Student: The target is a nuclear transport factor 2 family protein from Paraburkholderia nemoris, and the binder is a 73-residue minibinder.

Target sequence: MWIMLPMLGLTSPFASAECHGSRESNARSVALTFQEDFFNRHELAAGWRFLSSDYRQHNPNLPEGREPFIEFFSSYFSEHPEAHASVIRSAVDGDLVYVHVLFRSAPSDRGRAVVNIYRIRGKQIVEHWDVVQPVPAESRNANTMF

Starting binder: MSDDDDESIAEVIAELEELAKTDEEAFERFAAELRDAADDPELAEELGITPKEARRITKFVLIAFPKYVKRLQ

Here is the predicted structure of the unmutated complex.
Amino acid sequence: MWIMLPMLGLTSPFASAECHGSRESNARSVALTFQEDFFNRHELAAGWRFLSSDYRQHNPNLPEGREPFIEFFSSYFSEHPEAHASVIRSAVDGDLVYVHVLFRSAPSDRGRAVVNIYRIRGKQIVEHWDVVQPVPAESRNANTMF
Amino acid sequence: MSDDDDESIAEVIAELEELAKTDEEAFERFAAELRDAADDPELAEELGITPKEARRITKFVLIAFPKYVKRLQ
Repeated sequence: MWIMLPMLGLTSPFASAECHGSRESNARSVALTFQEDFFNRHELAAGWRFLSSDYRQHNPNLPEGREPFIEFFSSYFSEHPEAHASVIRSAVDGDLVYVHVLFRSAPSDRGRAVVNIYRIRGKQIVEHWDVVQPVPAESRNANTMF
Repeated sequence: MSDDDDESIAEVIAELEELAKTDEEAFERFAAELRDAADDPELAEELGITPKEARRITKFVLIAFPKYVKRLQ
């Protein structure tokens, strides 16, 4: 019986499924940690840690690039020191993380429903989109927007 | 720009943010050293960064900590 050196096998269906789940769990963790550190703790260094050097912005009201993004929110957090993004839920689709938040500039603000969409590469955010809907004073139903 | 450069800048910025909360005089001294390191390669090396990195960090400090703008310019 011939004994050969073990070869690294990565073709198992279960190994492949586990790799996808671990990769998606890592992507979710990157996005949610950035949400907390940057938007809730107002730690501007999180912008340098999590946003890539080639970071691309698709929100037409925000500037392109990592450093301009950080600069924009530095001013915003100075004006709104109690700004907070409450994470309601999240979902992962491949390298995209969708984070549904209630964003409020202050505790008295009714806020905005925001879906942040982050593209993750490794441990960094390389791309961002969002969808925004203001929370109105009145609703045609008895449910919240969340 | 390399991942090593980004890590160096992020570590320095994290230290600056902590000092801004805990020790304003130490923040001002460190920020002034970073400004000076932009034109002093030996000082930059002592701080563990390049002169270019020092320049980028100083630009960030002026944006993020505007109450220190006069002392750094």

Where do they meet?

Tutor: At a mostly helical site, where the target's hydrophobic L44, A45, W48 and I70 lie among charged residues such as R66, E67 and E71. Binder helices 1 and 4 face it. All structures and effects here come from computation, not experiment. Each variant is compared with the parent, the best design so far.

Student: What about A10->I + I13->K? In helix 1, both original residues rest on target W48, and I13 also meets A45.

Tutor: The predicted effect is negative, and no reliable binding arrangement emerges. Isoleucine may crowd the tryptophan, or lysine may bring charge onto a nonpolar patch. The parent stays.

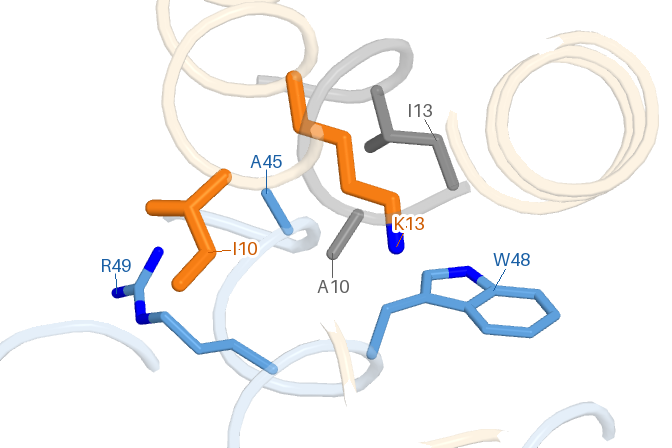
A10->I + I13->K near target A45, W48 and R49, with old side chains gray, new ones orange and target residues blue. In every panel, a dashed line is a polar contact in that particular model; the text follows the consensus of the predictions, so the two can differ.

Student: And K21->A + R55->K? K21 in helix 1 grazes target E43, while R55 in helix 4 has no stable target contact.

Tutor: Predicted binding is essentially unchanged, so the parent is kept. Neither new residue holds on to the target, which probably explains the tolerance. Target E71 gains a salt bridge to binder K59 but loses its packing with binder I63.

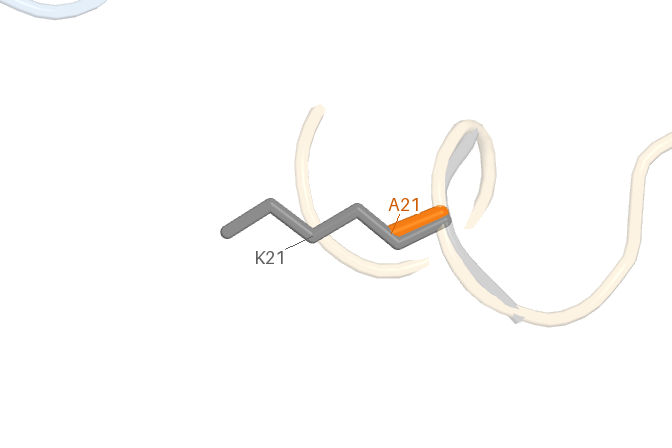
K21->A, with the parent overlaid on the variant's pose and no target residue close enough to draw.

Student: D6 in helix 1 forms a salt bridge with target R66, and A64 in helix 4 brushes target L44 and S74. What does D6->L + A64->D do?

Tutor: This variant is expected to be a weaker binder, and its placement is uncertain. Leucine cannot pair with arginine, and aspartate may be unwelcome beside the hydrophobic L44. Either could be responsible.

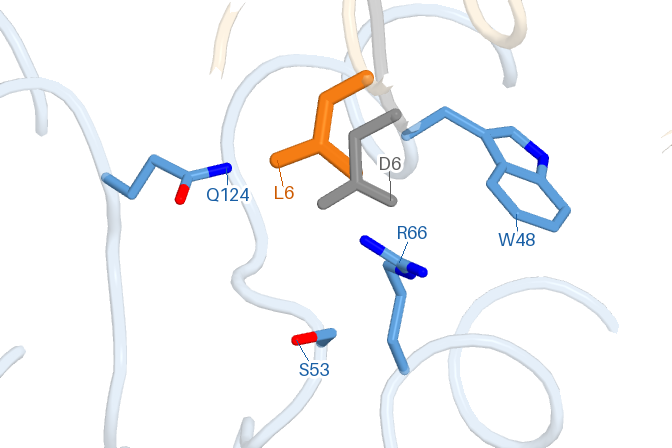
D6->L beside target W48, S53, R66 and Q124.

Student: How about D6->Y + I9->Y? D6 has that salt bridge, and I9, a turn along, lies against target W48.

Tutor: The predicted effect is negative, with no dependable pose. Tyrosine removes the charge facing R66, and two large rings may not fit on this face of the helix.

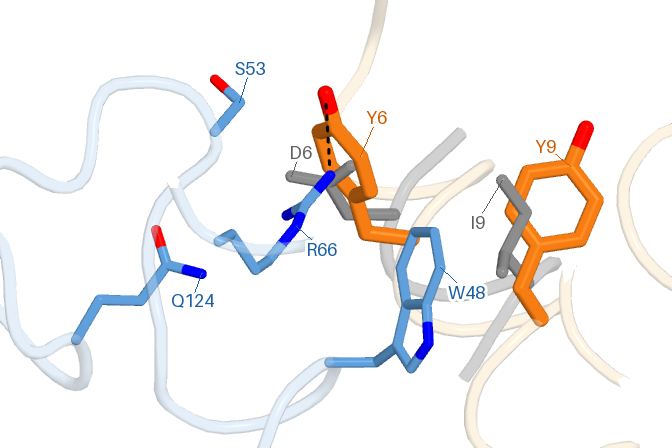
D6->Y + I9->Y with target W48, S53, R66 and Q124.

Student: What of D3->N + E17->P, both in helix 1? D3 skims target Q124. E17 lies against target E43, L44 and A45, hydrogen bonding to the backbone of the latter two.

Tutor: A weaker binder is expected, and it cannot be placed with confidence. Proline is the likelier cause, since it disrupts helices and cannot make those side-chain hydrogen bonds.

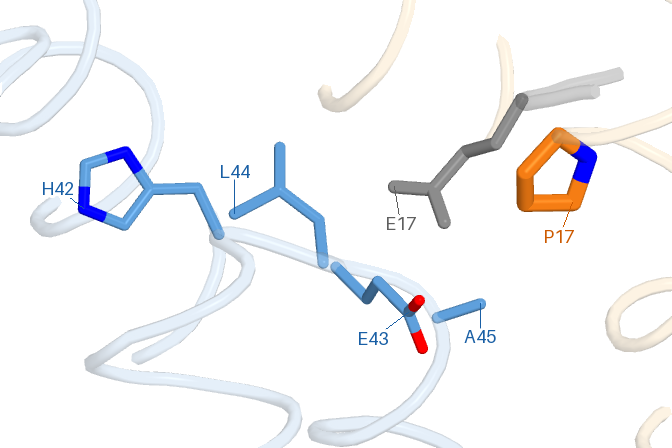
E17->P beside target H42, E43, L44 and A45.

Student: And E17->Q + F60->Y? E17 makes those backbone bonds, and F60 in helix 4 sits against target L44, W48 and I70.

Tutor: The predicted effect is about neutral, and the parent stays. The binder shifts, with Q17 bonding to the backbone of target H42 and L44, and Y60 meeting target W48 and E67. Binder I63 and A64 now reach W48, while binder R56 loses its salt bridge to E67. Glutamine apparently can substitute as a hydrogen-bonding partner.

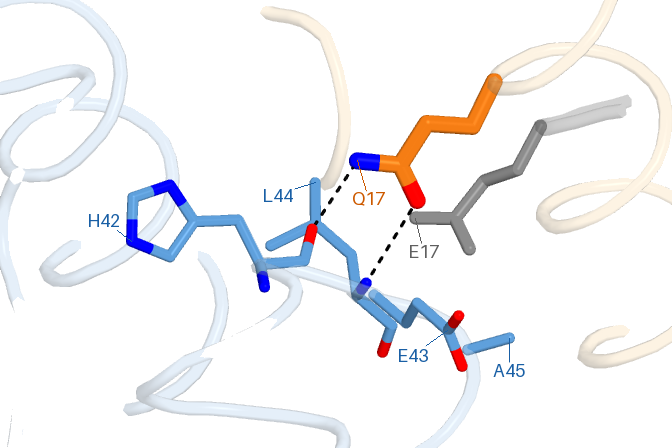
E17->Q with target H42, E43, L44 and A45.

Student: What happens with M1->T + K59->R? M1, in a loop, lightly touches target S53 and R66. K59 in helix 4 has no consistent target partner.

Tutor: The predicted effect is positive, and this becomes the parent. T1 only grazes S53, and R59 makes no lasting contact. Elsewhere, binder E7 gains a salt bridge to target R49, while binder I13 and F60 reach target L44 and E71, respectively. The replacements' own contacts don't explain the gain, which may be indirect.

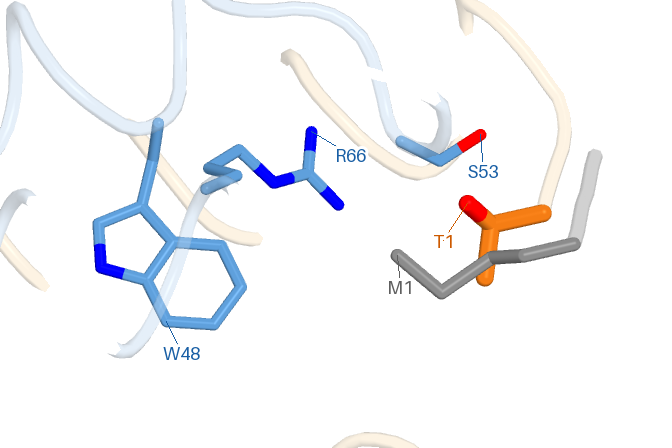
M1->T near target W48, S53 and R66.

Student: In this parent, D6 pairs with target R66 and hydrogen bonds to Q124, and I63 in helix 4 leans on target E71. What about D6->L + I63->L?

Tutor: It is expected to be a much weaker binder, without a trustworthy pose. Leucine can make neither polar contact of D6, a plausible cause, though the altered shape at 63 may contribute.

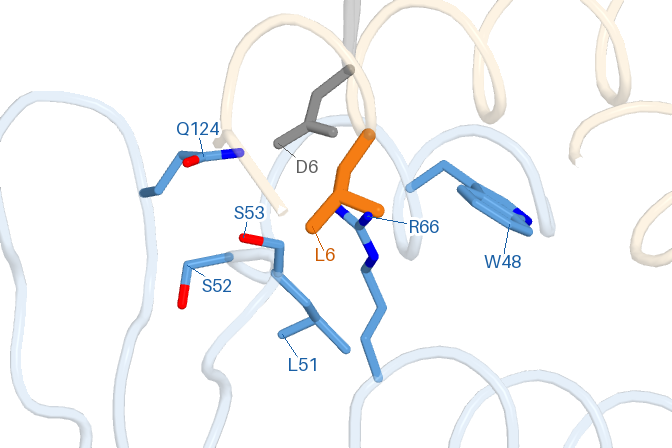
D6->L overlaid on the parent's pose, near target W48, S53, R66 and Q124.

Student: And D6->L + A10->D? D6 has those same partners, and A10 nestles against target W48 and R49.

Tutor: The predicted effect is strongly negative, and the binder's position is unresolved. Besides losing D6, it probably pays for pressing a carboxylate against the tryptophan, even with R49 nearby.

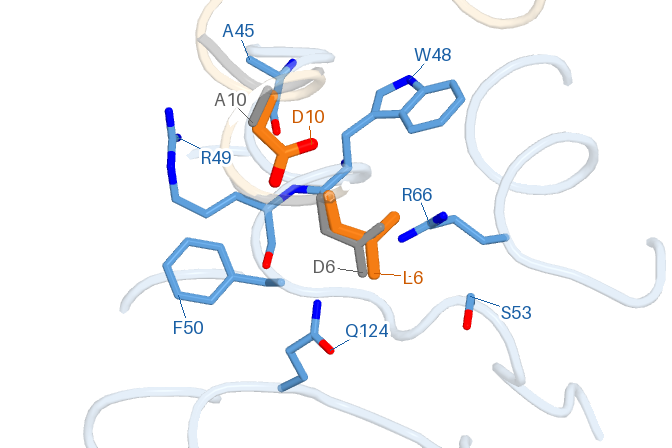
D6->L + A10->D overlaid on the parent's pose, with target W48, R49, R66 and Q124.

Student: What about D6->E + A64->V? D6 holds target R66 and Q124, while A64 just reaches target L44 and S74.

Tutor: A far weaker binder is expected, with no well-defined complex. Glutamate keeps the charge, so its extra length may spoil the geometry. Alternatively, valine may fit poorly at 64.

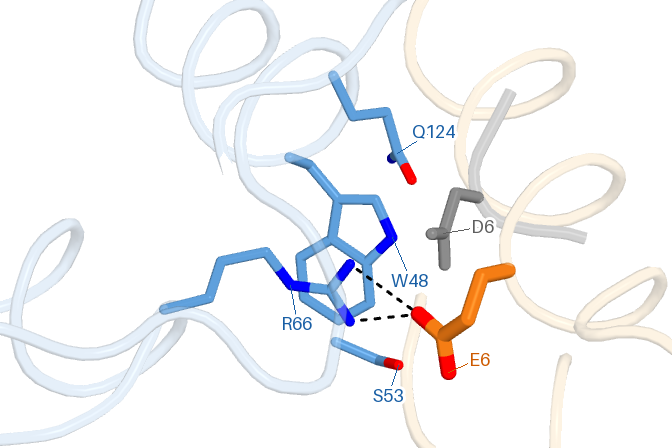
D6->E beside target W48, S53, R66 and Q124.

Student: T1 grazes target S53, and F60 covers target L44, W48, I70 and E71. How does T1->Q + F60->R fare?

Tutor: The predicted effect is large and negative, and no pose is convincing. I suspect the arginine, which puts a flexible, charged chain where a ring covers hydrophobic surface.

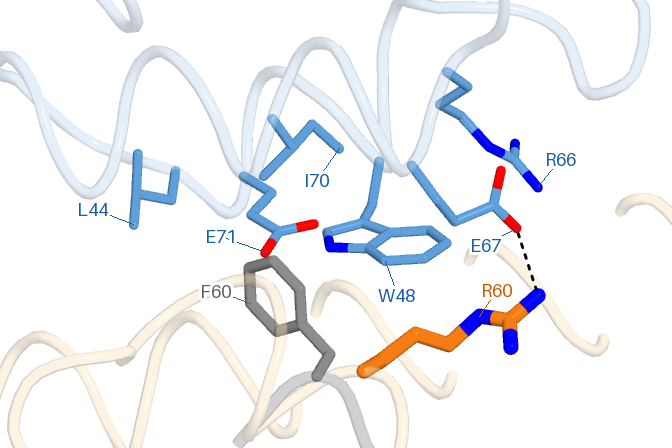
F60->R among target L44, W48, R66, E67, I70 and E71.

Student: And I13->L + R56->S? I13 contacts target L44, A45 and W48. R56 in helix 4 forms a salt bridge with target E67 but lies near the like-charged R66.

Tutor: This is expected to be a much weaker binder, and its docking is uncertain. Leucine's different branching may suit the patch poorly, or serine may be too short to cover the surface that R56 does.

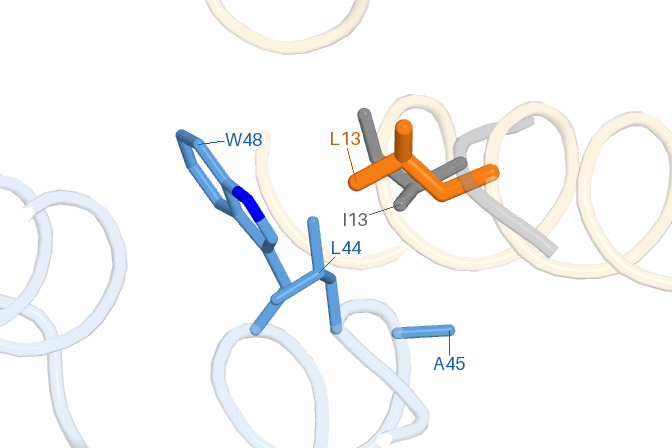
I13->L against target L44, A45 and W48.

Student: What does E28->R + R56->K do? E28 in helix 2 has no regular target contact, and R56 sits by target R66 and E67.

Tutor: It is expected to be a stronger binder, and both replacements carry forward. R28 stays off the target, and K56 remains near R66 without the E67 salt bridge. That bridge therefore seems dispensable, but the contacts don't account for the improvement.

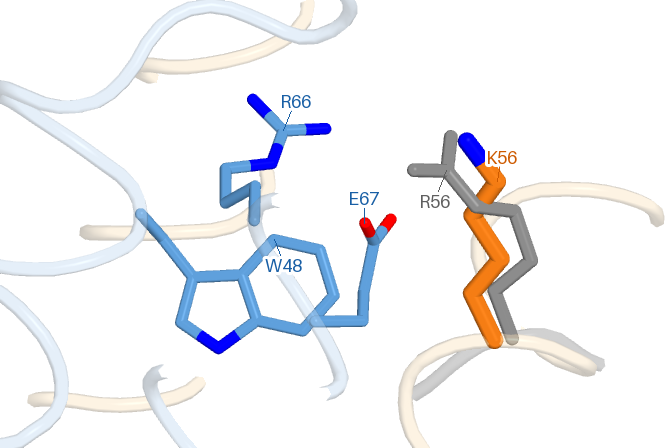
R56->K near target W48, R66 and E67.

Student: How about F60->H + A64->T? F60 spans target L44, W48, I70 and E71, and A64 scarcely meets L44 and S74.

Tutor: The predicted effect is positive, making this the new parent. H60 lies against L44 and W48 and hydrogen bonds to W48, while T64 fits against L44 and S74. Binder K56 also reaches W48, though binder I13 loses L44. Histidine may help by combining a ring with a polar group, and threonine by filling space beside a partly polar surface. Their shares can't be separated.

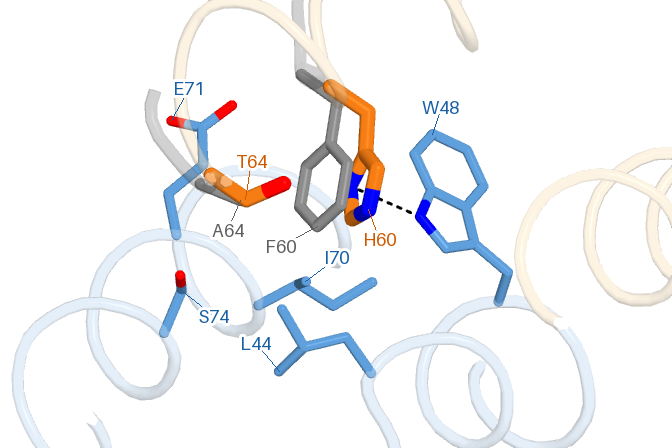
F60->H + A64->T with target L44, W48, I70, E71 and S74.

Student: E17 now rests on target E43 and L44 and bonds to the L44 backbone, and R59 has a salt bridge with target E71. What about E17->R + R59->M?

Tutor: Here the predicted effect is strongly negative, leaving no reliable pose. Arginine probably cannot replace glutamate as an acceptor for a backbone hydrogen bond, and methionine cannot form the salt bridge.

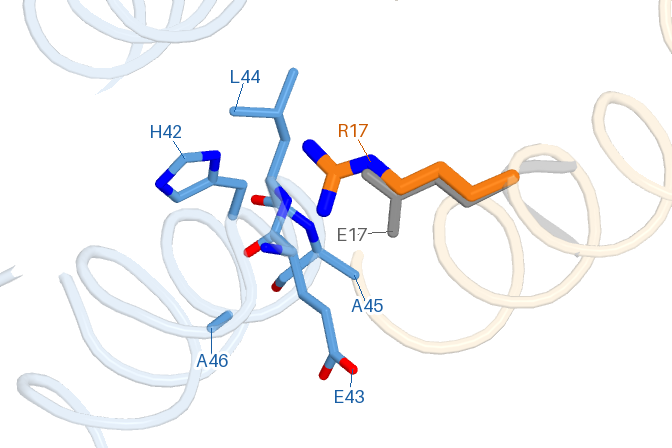
E17->R overlaid on the parent's pose, beside target H42, E43, L44 and A45.

Student: And D3->L + I13->S? D3 skims target Q124, and I13 covers target A45 and W48.

Tutor: A much weaker binder is expected. L3 has no stable partner, and S13 keeps only W48. The binder shifts, bringing its D6 and E17 near the like-charged target E67 and E43. D6 loses its bond to Q124, and binder E7 loses target R49. Small, polar serine probably fills too little space to hold the helix in position.

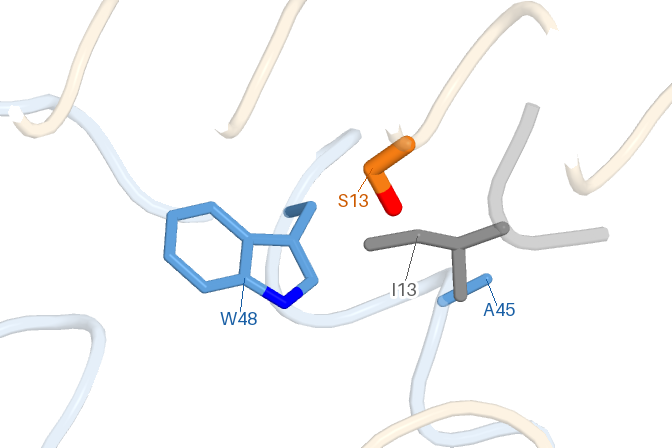
I13->S against target A45 and W48.

Student: Which design comes out best overall?

Tutor: The one carrying M1->T + E28->R + R56->K + K59->R + F60->H + A64->T. It is expected to be a far stronger binder than the start, and its interface is confidently predicted.

Its sequence: TSDDDDESIAEVIAELEELAKTDEEAFRRFAAELRDAADDPELAEELGITPKEARKITRHVLITFPKYVKRLQ

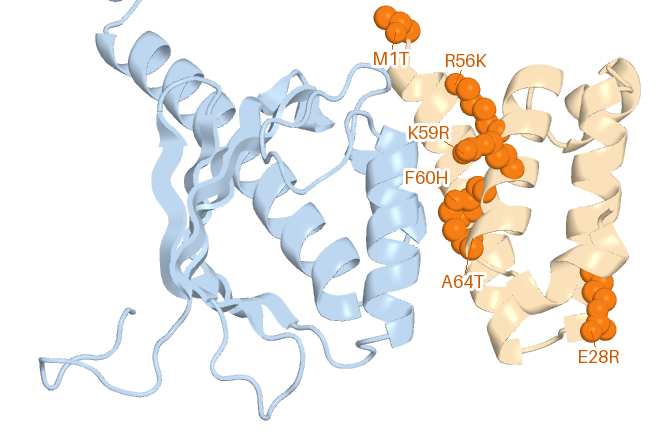
The final complex, with the target pale blue, the binder pale orange and side chains that differ from the start as orange spheres.

Student: So what does this target want from a binder?

Tutor: The replacements come in pairs, so individual preferences are inferences. The predictions favor surrounding target W48 with nonpolar side chains from helix 1: I9, a small A10 and I13. Polar anchors flank them, with D6 meeting target R66 and Q124, E7 meeting target R49, and glutamate, or perhaps glutamine, at 17 bonding to the target's L44 backbone.

On helix 4, they favor a ring at 60 over target L44 and W48, best as histidine together with threonine at 64. Lysine suits 56, while R59 and I63 engage target E71. They argue against replacing D6, even with glutamate, reshaping I13, putting proline or arginine at 17, and bringing charged side chains onto the hydrophobic patch at binder positions 10, 13, 60 or 64.